Designing a minibinder against an Orc1/cdc6 family replication initiation protein

The target, an Orc1/cdc6 family replication initiation protein from Haloferacales, has this sequence: MSGRPPHVKHILRALALLTEQTDRQQFRTAELYDMYTNIADEVDTAPLSYDRVQRLLKEQAFLSVTESEHTGSGHKEGSYRVHRLLGSPEIVTKGLNR

The starting binder has this sequence: DEEIIKRQKRLFVRLRRKAEGHRSSTTRELLDVFLDIAEYFIENPESFNRSQMRELLRFLERLMDRLDEEQ

In silico complex, binder last:
């Protein structure tokens, strides 16, 4: 049995921290992943792959906890997703840090 | 406000039941995390202002709407 919290909590914490620490509300997957890996490292947890985190973000957007938008122009290399938390980061941070 | 908390509790109970019955293990895990966050707020209402309590209610309502749409 793992004694680690679910990686979903680390992803949500990463979004909340990015939102609190910047004046922005939308973040690229790479920005979110970088913060998520820092959090995973702080709790001695091997991070999930970039692709796995992207799949979890799609499910979170489906449940309307986050909003994800596909942006950029038509080339695959110029196209990317941005993510934002649909709620105040304070609620997420306080709920996760209990 | 007591009415907001009562609505939150009703939605919370319904959402826990839907999560337990959901076929997707990924969705169950996500719902459990979100509901653990909500449970903390429901159990500690004096720690939060009215705007945060309303935000939690809207969040629970959005979750319920999405799960109902999957039918």

Every structure and outcome here is a computed prediction, untested by experiment.

1. Binder Ile37, in helix 2, rests on target Gly95 and Leu96, while binder Arg66, in helix 3, touches target Phe62 and Leu63 and hydrogen-bonds to Phe62's backbone and Ser64. After p.Ile37Arg and p.Arg66Tyr, how well does it bind? Far less well than the starting design, by prediction. No reliable pose emerges. A charge on a nonpolar patch may be costly, as may losing arginine's hydrogen bonds.

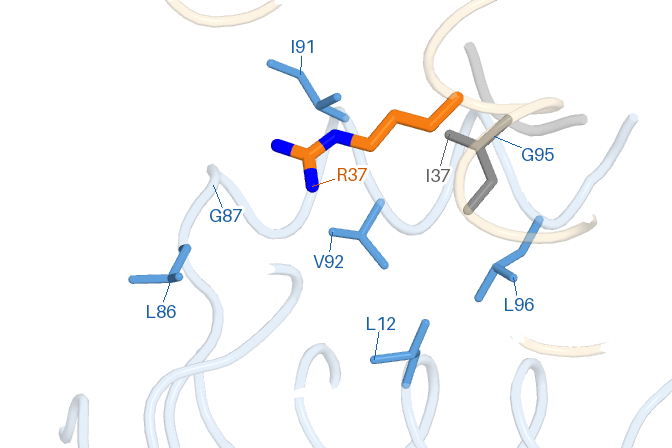
Binder change p.Ile37Arg near target Gly95 and Leu96, with the old side chain gray, the new one orange and target residues blue. In every panel, a dashed line is a polar contact in that particular model; the text counts only contacts that most of the models share.

2. In binder helix 3, Glu55 lies against target Gly87, Ser88 and Ile91 and hydrogen-bonds to Ser88's backbone; binder Arg62 hydrogen-bonds to the target backbone at Ser64 and Leu86. How do p.Glu55Arg and p.Arg62Leu change binding? They erode predicted binding, leaving the pose uncertain. Arginine cannot accept a hydrogen bond as glutamate does, and leucine's side chain forms none, so the hold on the target's loops probably suffers.

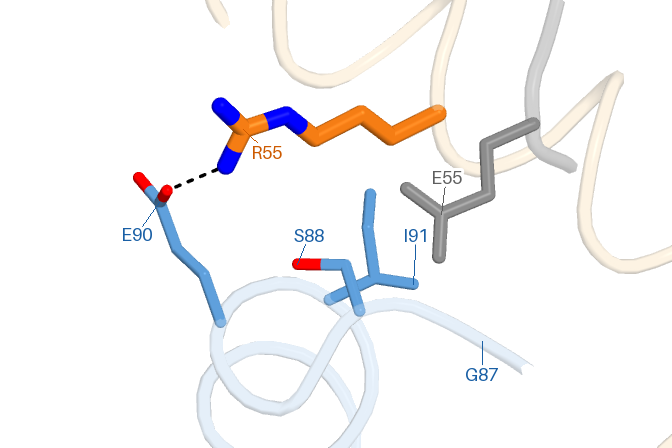
Binder change p.Glu55Arg beside target Gly87, Ser88, Glu90 and Ile91.

3. In binder helix 2, Glu39 grazes target Arg98 and Phe41 leans on target Ile91. Do p.Glu39Trp and p.Phe41Trp reduce affinity? Yes, they reduce predicted affinity. The binder cannot be placed with confidence, so no contacts explain the loss, though the large rings may crowd the end of the target's helix.

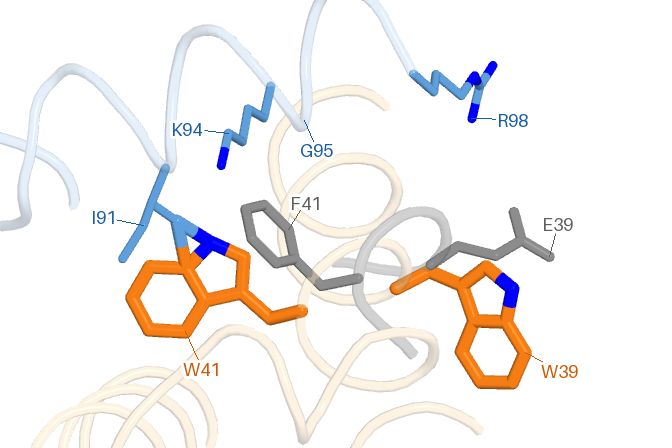
Binder changes p.Phe41Trp and p.Glu39Trp near target Ile91, Lys94 and Arg98.

4. Ser47, in the binder loop between helices 2 and 3, brushes target Lys94, and binder Arg66 still engages target Phe62, Leu63 and Ser64. Where do p.Ser47Asp and p.Arg66Trp belong: stronger binder, weaker binder or no change? Weaker binder, as modelled, with no dependable pose. Both aromatic replacements of binder Arg66 accompany losses, suggesting that a flexible, basic side chain fits better, although neither comes alone.

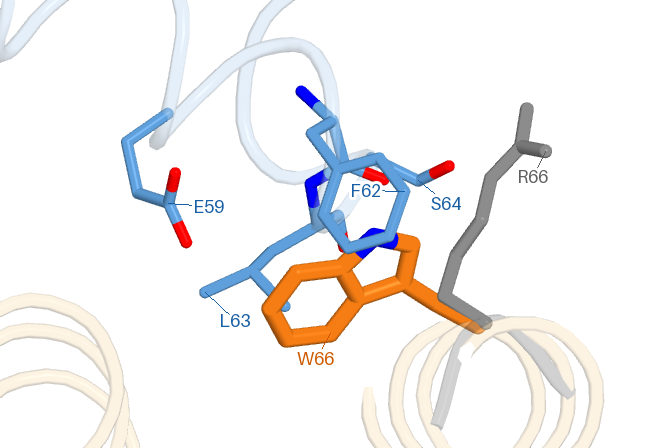
Binder change p.Arg66Trp, overlaid on the earlier design's pose, near target Phe62, Leu63 and Ser64.

5. Binder Tyr40 lies along target Lys94, Gly95 and Arg98, next to binder Phe41 on target Ile91. Is binding diminished with p.Tyr40Phe and p.Phe41Met? Yes, predicted binding is diminished, and the pose is unresolved. Since tryptophan at binder position 41 also accompanies a loss, phenylalanine's shape may matter there, but the missing tyrosine hydroxyl could contribute.

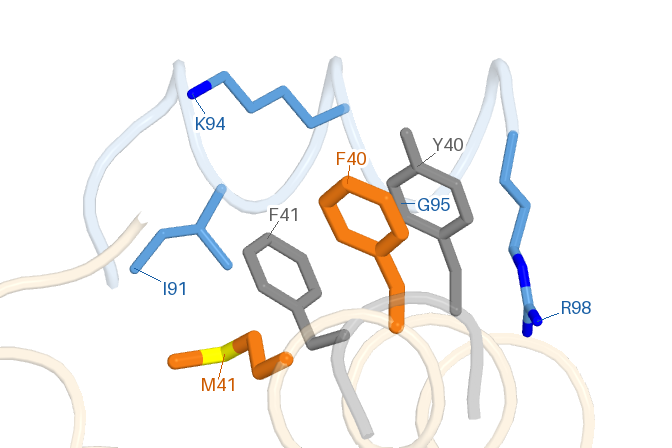
Binder changes p.Tyr40Phe and p.Phe41Met near target Ile91, Lys94, Gly95 and Arg98.

6. Binder Ile37 covers target Gly95 and Leu96, and binder Glu70, at the end of helix 3, touches target Phe62. How does a candidate with p.Ile37Phe and p.Glu70Lys compare with the best design so far, still the starting one? It falls short in predicted affinity and has no trustworthy pose. Phenylalanine keeps position 37 nonpolar but, like arginine, may be too large; the lysine's share is unknown.

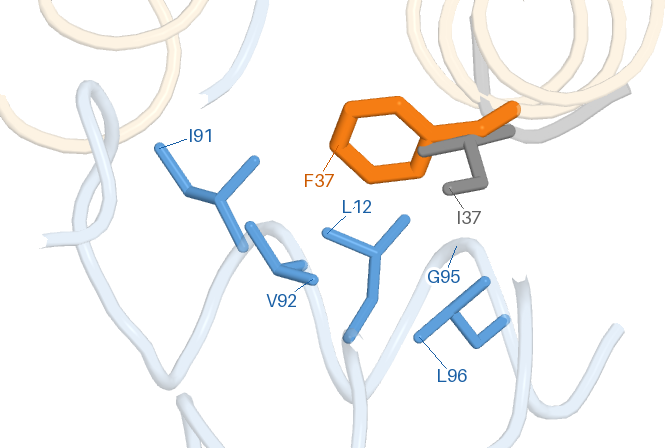
Binder change p.Ile37Phe among target Leu12, Val92, Gly95 and Leu96.

7. In binder helix 3, Gln52 hydrogen-bonds to target Glu90 and touches Ile91, while binder Phe59 sits on target Val65. After p.Gln52Lys and p.Phe59Trp, how well does it bind? Better than before, the prediction says, and both changes are carried forward. Lys52 forms a salt bridge with target Glu90 and touches Ser88, and Trp59 spans target Val65 and Ile91. Charge pairing and wider nonpolar coverage could each help.

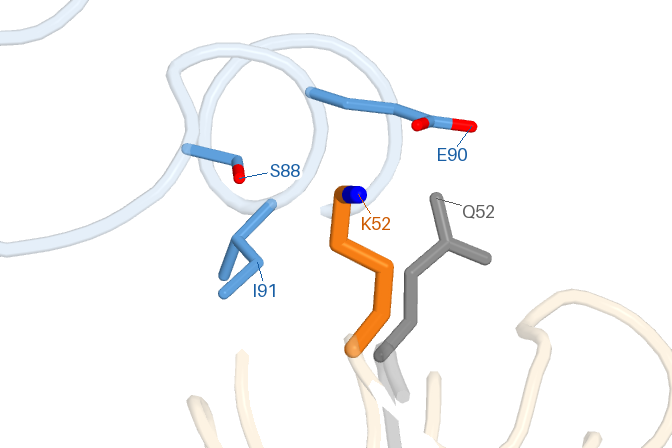
Binder change p.Gln52Lys beside target Ser88, Glu90 and Ile91.

8. Binder Gly21, in helix 1, has no lasting target contact, whereas binder Trp59 bridges target Val65 and Ile91. What do p.Gly21Arg and p.Trp59Ile do to binding? They erode it severely in the prediction, and no clear pose remains. Isoleucine probably cannot fill the space that the indole ring covers, though an effect of Arg21 on the binder's fold cannot be excluded.

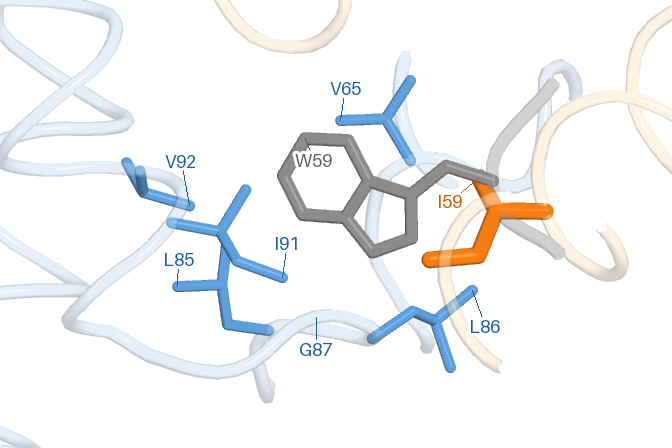
Binder change p.Trp59Ile near target Val65, Leu85, Ile91 and Val92.

9. In the best design so far, binder Leu63, in helix 3, touches target Ser64, and binder Glu70 touches target Gln60, near the like-charged Glu59. Do p.Leu63Thr and p.Glu70Ser reduce affinity? Yes, computed affinity falls. Thr63 only skims target Leu63 and Ser64, Ser70 meets target Phe62, and binder Arg62 loses its hydrogen bond to target Ser64's backbone. A small polar residue at binder position 63 may leave the interface underfilled.

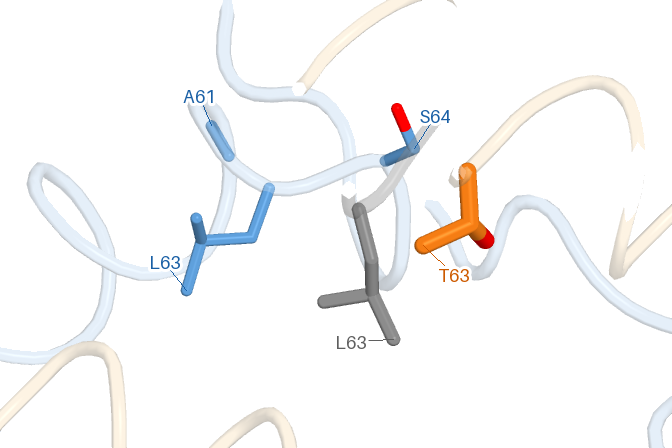
Binder change p.Leu63Thr near target Ala61, Leu63 and Ser64.

10. In binder helix 2, Leu31 makes no consistent target contact, and Val33 nestles against target Val8 and Lys9. Do p.Leu31Arg and p.Val33Trp make a stronger binder, a weaker one or no difference? A weaker one, by prediction. Arg31 stays clear of the target, while Trp33 reaches target Leu12, Val65, Val92 and Gly95. The pose shifts, parting binder Phe34 from target Leu12 and binder Ile37 from target Leu96, so the ring seems to win contacts at its neighbors' expense.

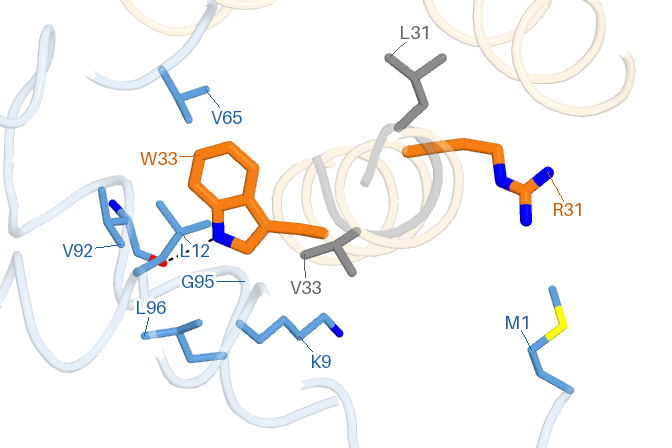
Binder changes p.Val33Trp and p.Leu31Arg, with target Lys9, Leu12, Val65 and Val92.

11. Binder Glu55 hydrogen-bonds to both the backbone and side chain of target Ser88, and binder Glu70 lies by target Gln60 and Glu59. Is binding diminished with p.Glu55Gln and p.Glu70Asp? Yes, modelled binding is diminished. Gln55 loses those hydrogen bonds and merely brushes the loop, Asp70 hardly reaches target Gln60, and binder Lys52 leaves target Ser88. Together with the earlier arginine candidate, this suggests that the loop prefers a carboxylate at binder position 55.

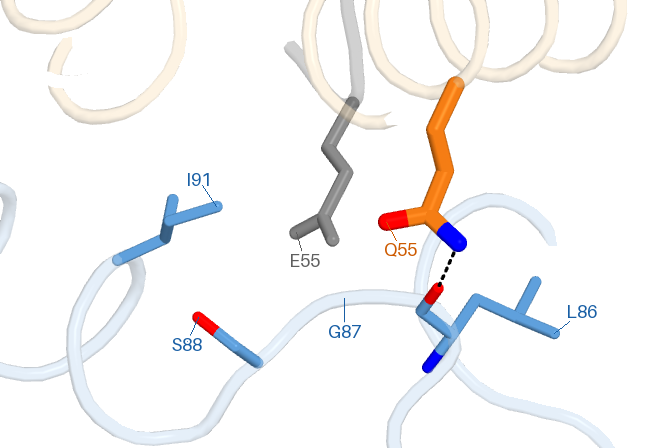
Binder change p.Glu55Gln beside target Leu86, Gly87, Ser88 and Ile91.

12. Binder Arg66 now hydrogen-bonds to target Gln60 and touches Leu63 and Ser64, while binder Glu70 remains near target Glu59. How does a candidate with p.Arg66Lys and p.Glu70Gln compare with the best design so far? It matches it closely in predicted affinity, and neither change is kept. Lys66 retains target Leu63 and Ser64 but drops the hydrogen bond, and Gln70 meets target Phe62. Both may be tolerated, or relief of charge repulsion may offset the lost bond.

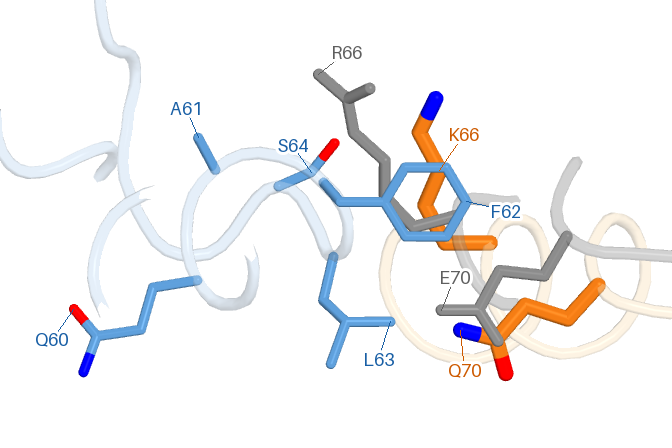
Binder changes p.Arg66Lys and p.Glu70Gln near target Gln60, Phe62, Leu63 and Ser64.

13. Binder Asp36, in helix 2, has no stable target contact at this stage, and binder Ser47 makes a backbone hydrogen bond to target Lys94. After p.Asp36Glu and p.Ser47Glu, how well does it bind? Probably better than before, as computed, so both changes stay. Glu36 forms a salt bridge with target Lys9 and touches Leu96, while Glu47 only grazes target Lys94. The extra reach at position 36 is the likelier explanation, though it is not isolated.

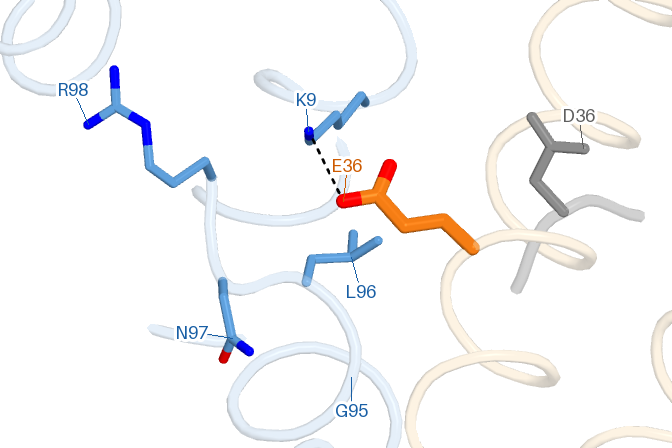
Binder change p.Asp36Glu near target Lys9, Leu96 and Arg98.

14. Binder Thr26, early in helix 2, hydrogen-bonds to target Glu59 and touches Ala61 and Phe62; binder Phe48, in the loop, has no persistent target contact. How do p.Thr26Asp and p.Phe48Leu change binding? They boost predicted binding and are both retained. Asp26 forms a salt bridge with target Arg52 and touches Leu56, while Leu48 settles against target Glu90 and Ile91. These gains apparently outweigh placing Asp26 near the like-charged target Glu59.

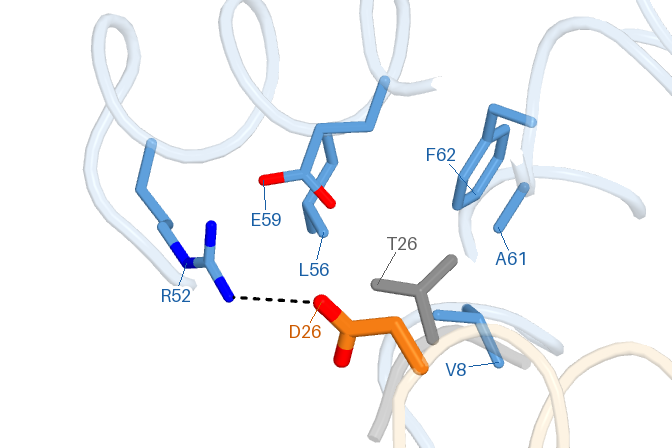
Binder change p.Thr26Asp near target Arg52, Leu56 and Glu59.

15. Binder Lys52 pairs with target Glu90 and touches Ser88, and binder Arg66 rests against target Gln60 and Ser64. Do p.Lys52Asn and p.Arg66Lys reduce affinity? Yes, expected affinity drops. Asn52 hydrogen-bonds to target Glu90 and touches Ile91, Lys66 touches target Leu63, and binder Glu55 loses a hydrogen bond to target Ser88. Because Lys66 appeared earlier without a net loss, giving up the salt bridge is the more plausible cause.

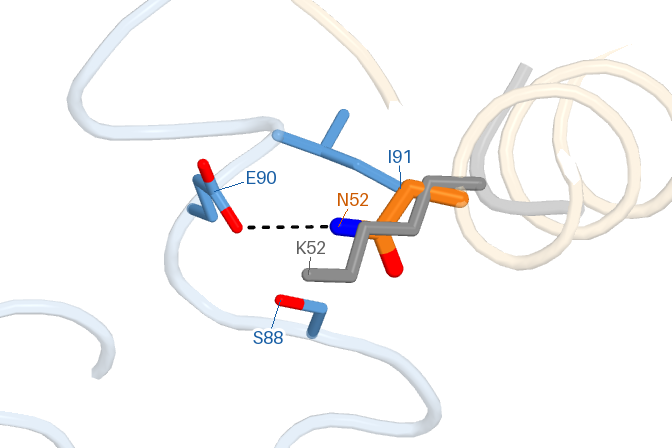
Binder change p.Lys52Asn beside target Ser88, Glu90 and Ile91.

16. In binder helix 2, Glu29 touches target Val8, and Leu30 fits against target Val8, Ala61 and Phe62. Which describes p.Glu29Lys and p.Leu30Arg: stronger binder, weaker binder or no change? A much weaker binder, by prediction. Lys29 loses touch with the target, while Arg30 leaves target Val8 for Leu63 and a salt bridge with Glu59. Binder Asp26 also slips off target Leu56. The new ion pair seemingly cannot repay the lost nonpolar packing.

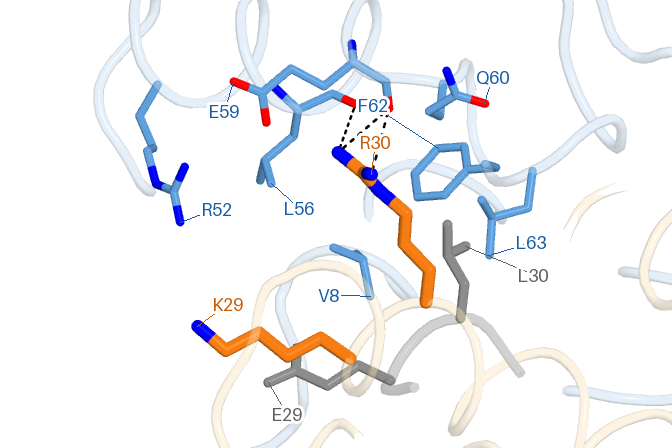
Binder changes p.Leu30Arg and p.Glu29Lys near target Val8, Glu59 and Leu63.

17. Binder Tyr40 lies across target Lys94, Gly95 and Asn97, and binder Leu63 touches target Ser64. Is binding diminished with p.Tyr40Ser and p.Leu63Ile? No, predicted binding is enhanced, and both changes are kept. Ser40 keeps only target Gly95, Ile63 meets target Val65, and binder Thr27 regains a hydrogen bond to target Glu59. Isoleucine is branched like the earlier threonine but wholly nonpolar, which may suit Val65, and the smaller serine may let helix 2 reseat.

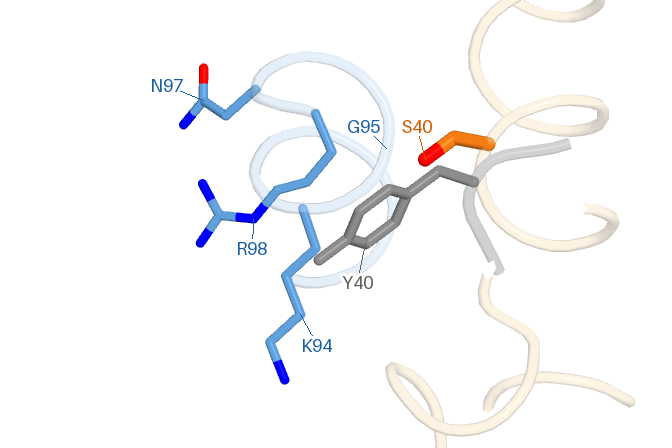
Binder change p.Tyr40Ser near target Lys94, Gly95, Asn97 and Arg98.

This last candidate is the best overall, with a confidently modelled interface and predicted binding far better than at the start. It carries p.Thr26Asp, p.Asp36Glu, p.Tyr40Ser, p.Ser47Glu, p.Phe48Leu, p.Gln52Lys, p.Phe59Trp and p.Leu63Ile.

Its sequence is: DEEIIKRQKRLFVRLRRKAEGHRSSDTRELLDVFLEIAESFIENPEELNRSKMRELLRWLERIMDRLDEEQ

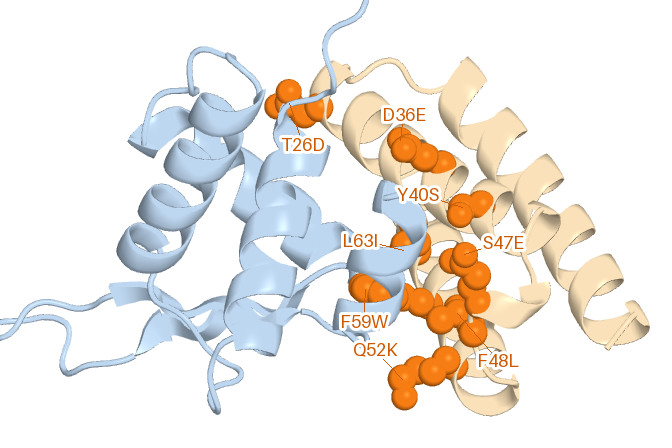
The final complex, with the target pale blue, the binder pale orange and side chains that differ from the start as orange spheres.

What does this target want from a binder? With the caution that every change comes paired, the predictions favor a closely fitted nonpolar center on helices 2 and 3. Binder Leu30, Val33 and Ile37 supply modest aliphatic side chains for target Val8, Leu12, Leu63 and Leu96. Binder Phe41 and Leu48 cover target Ile91, binder Phe34 and Ile63 meet target Val65, and binder Trp59 provides a broad ring between those two target residues.

Around that center, the predictions favor acids at binder positions 26, 36 and 47, facing target Arg52, Lys9 and Arg98, and glutamate at 55 for target Ser88. They favor lysine at binder position 52, although its salt bridge to target Glu90 is absent from the final model, and arginines at 62 and 66 for hydrogen bonds to target Leu86's backbone and Ser64. A small serine serves at binder position 40. They disfavor arginine at binder positions 30 and 37, large rings at 33, 37 and 66, a smaller side chain at 59, a polar one at 63, and losing the acid at 55.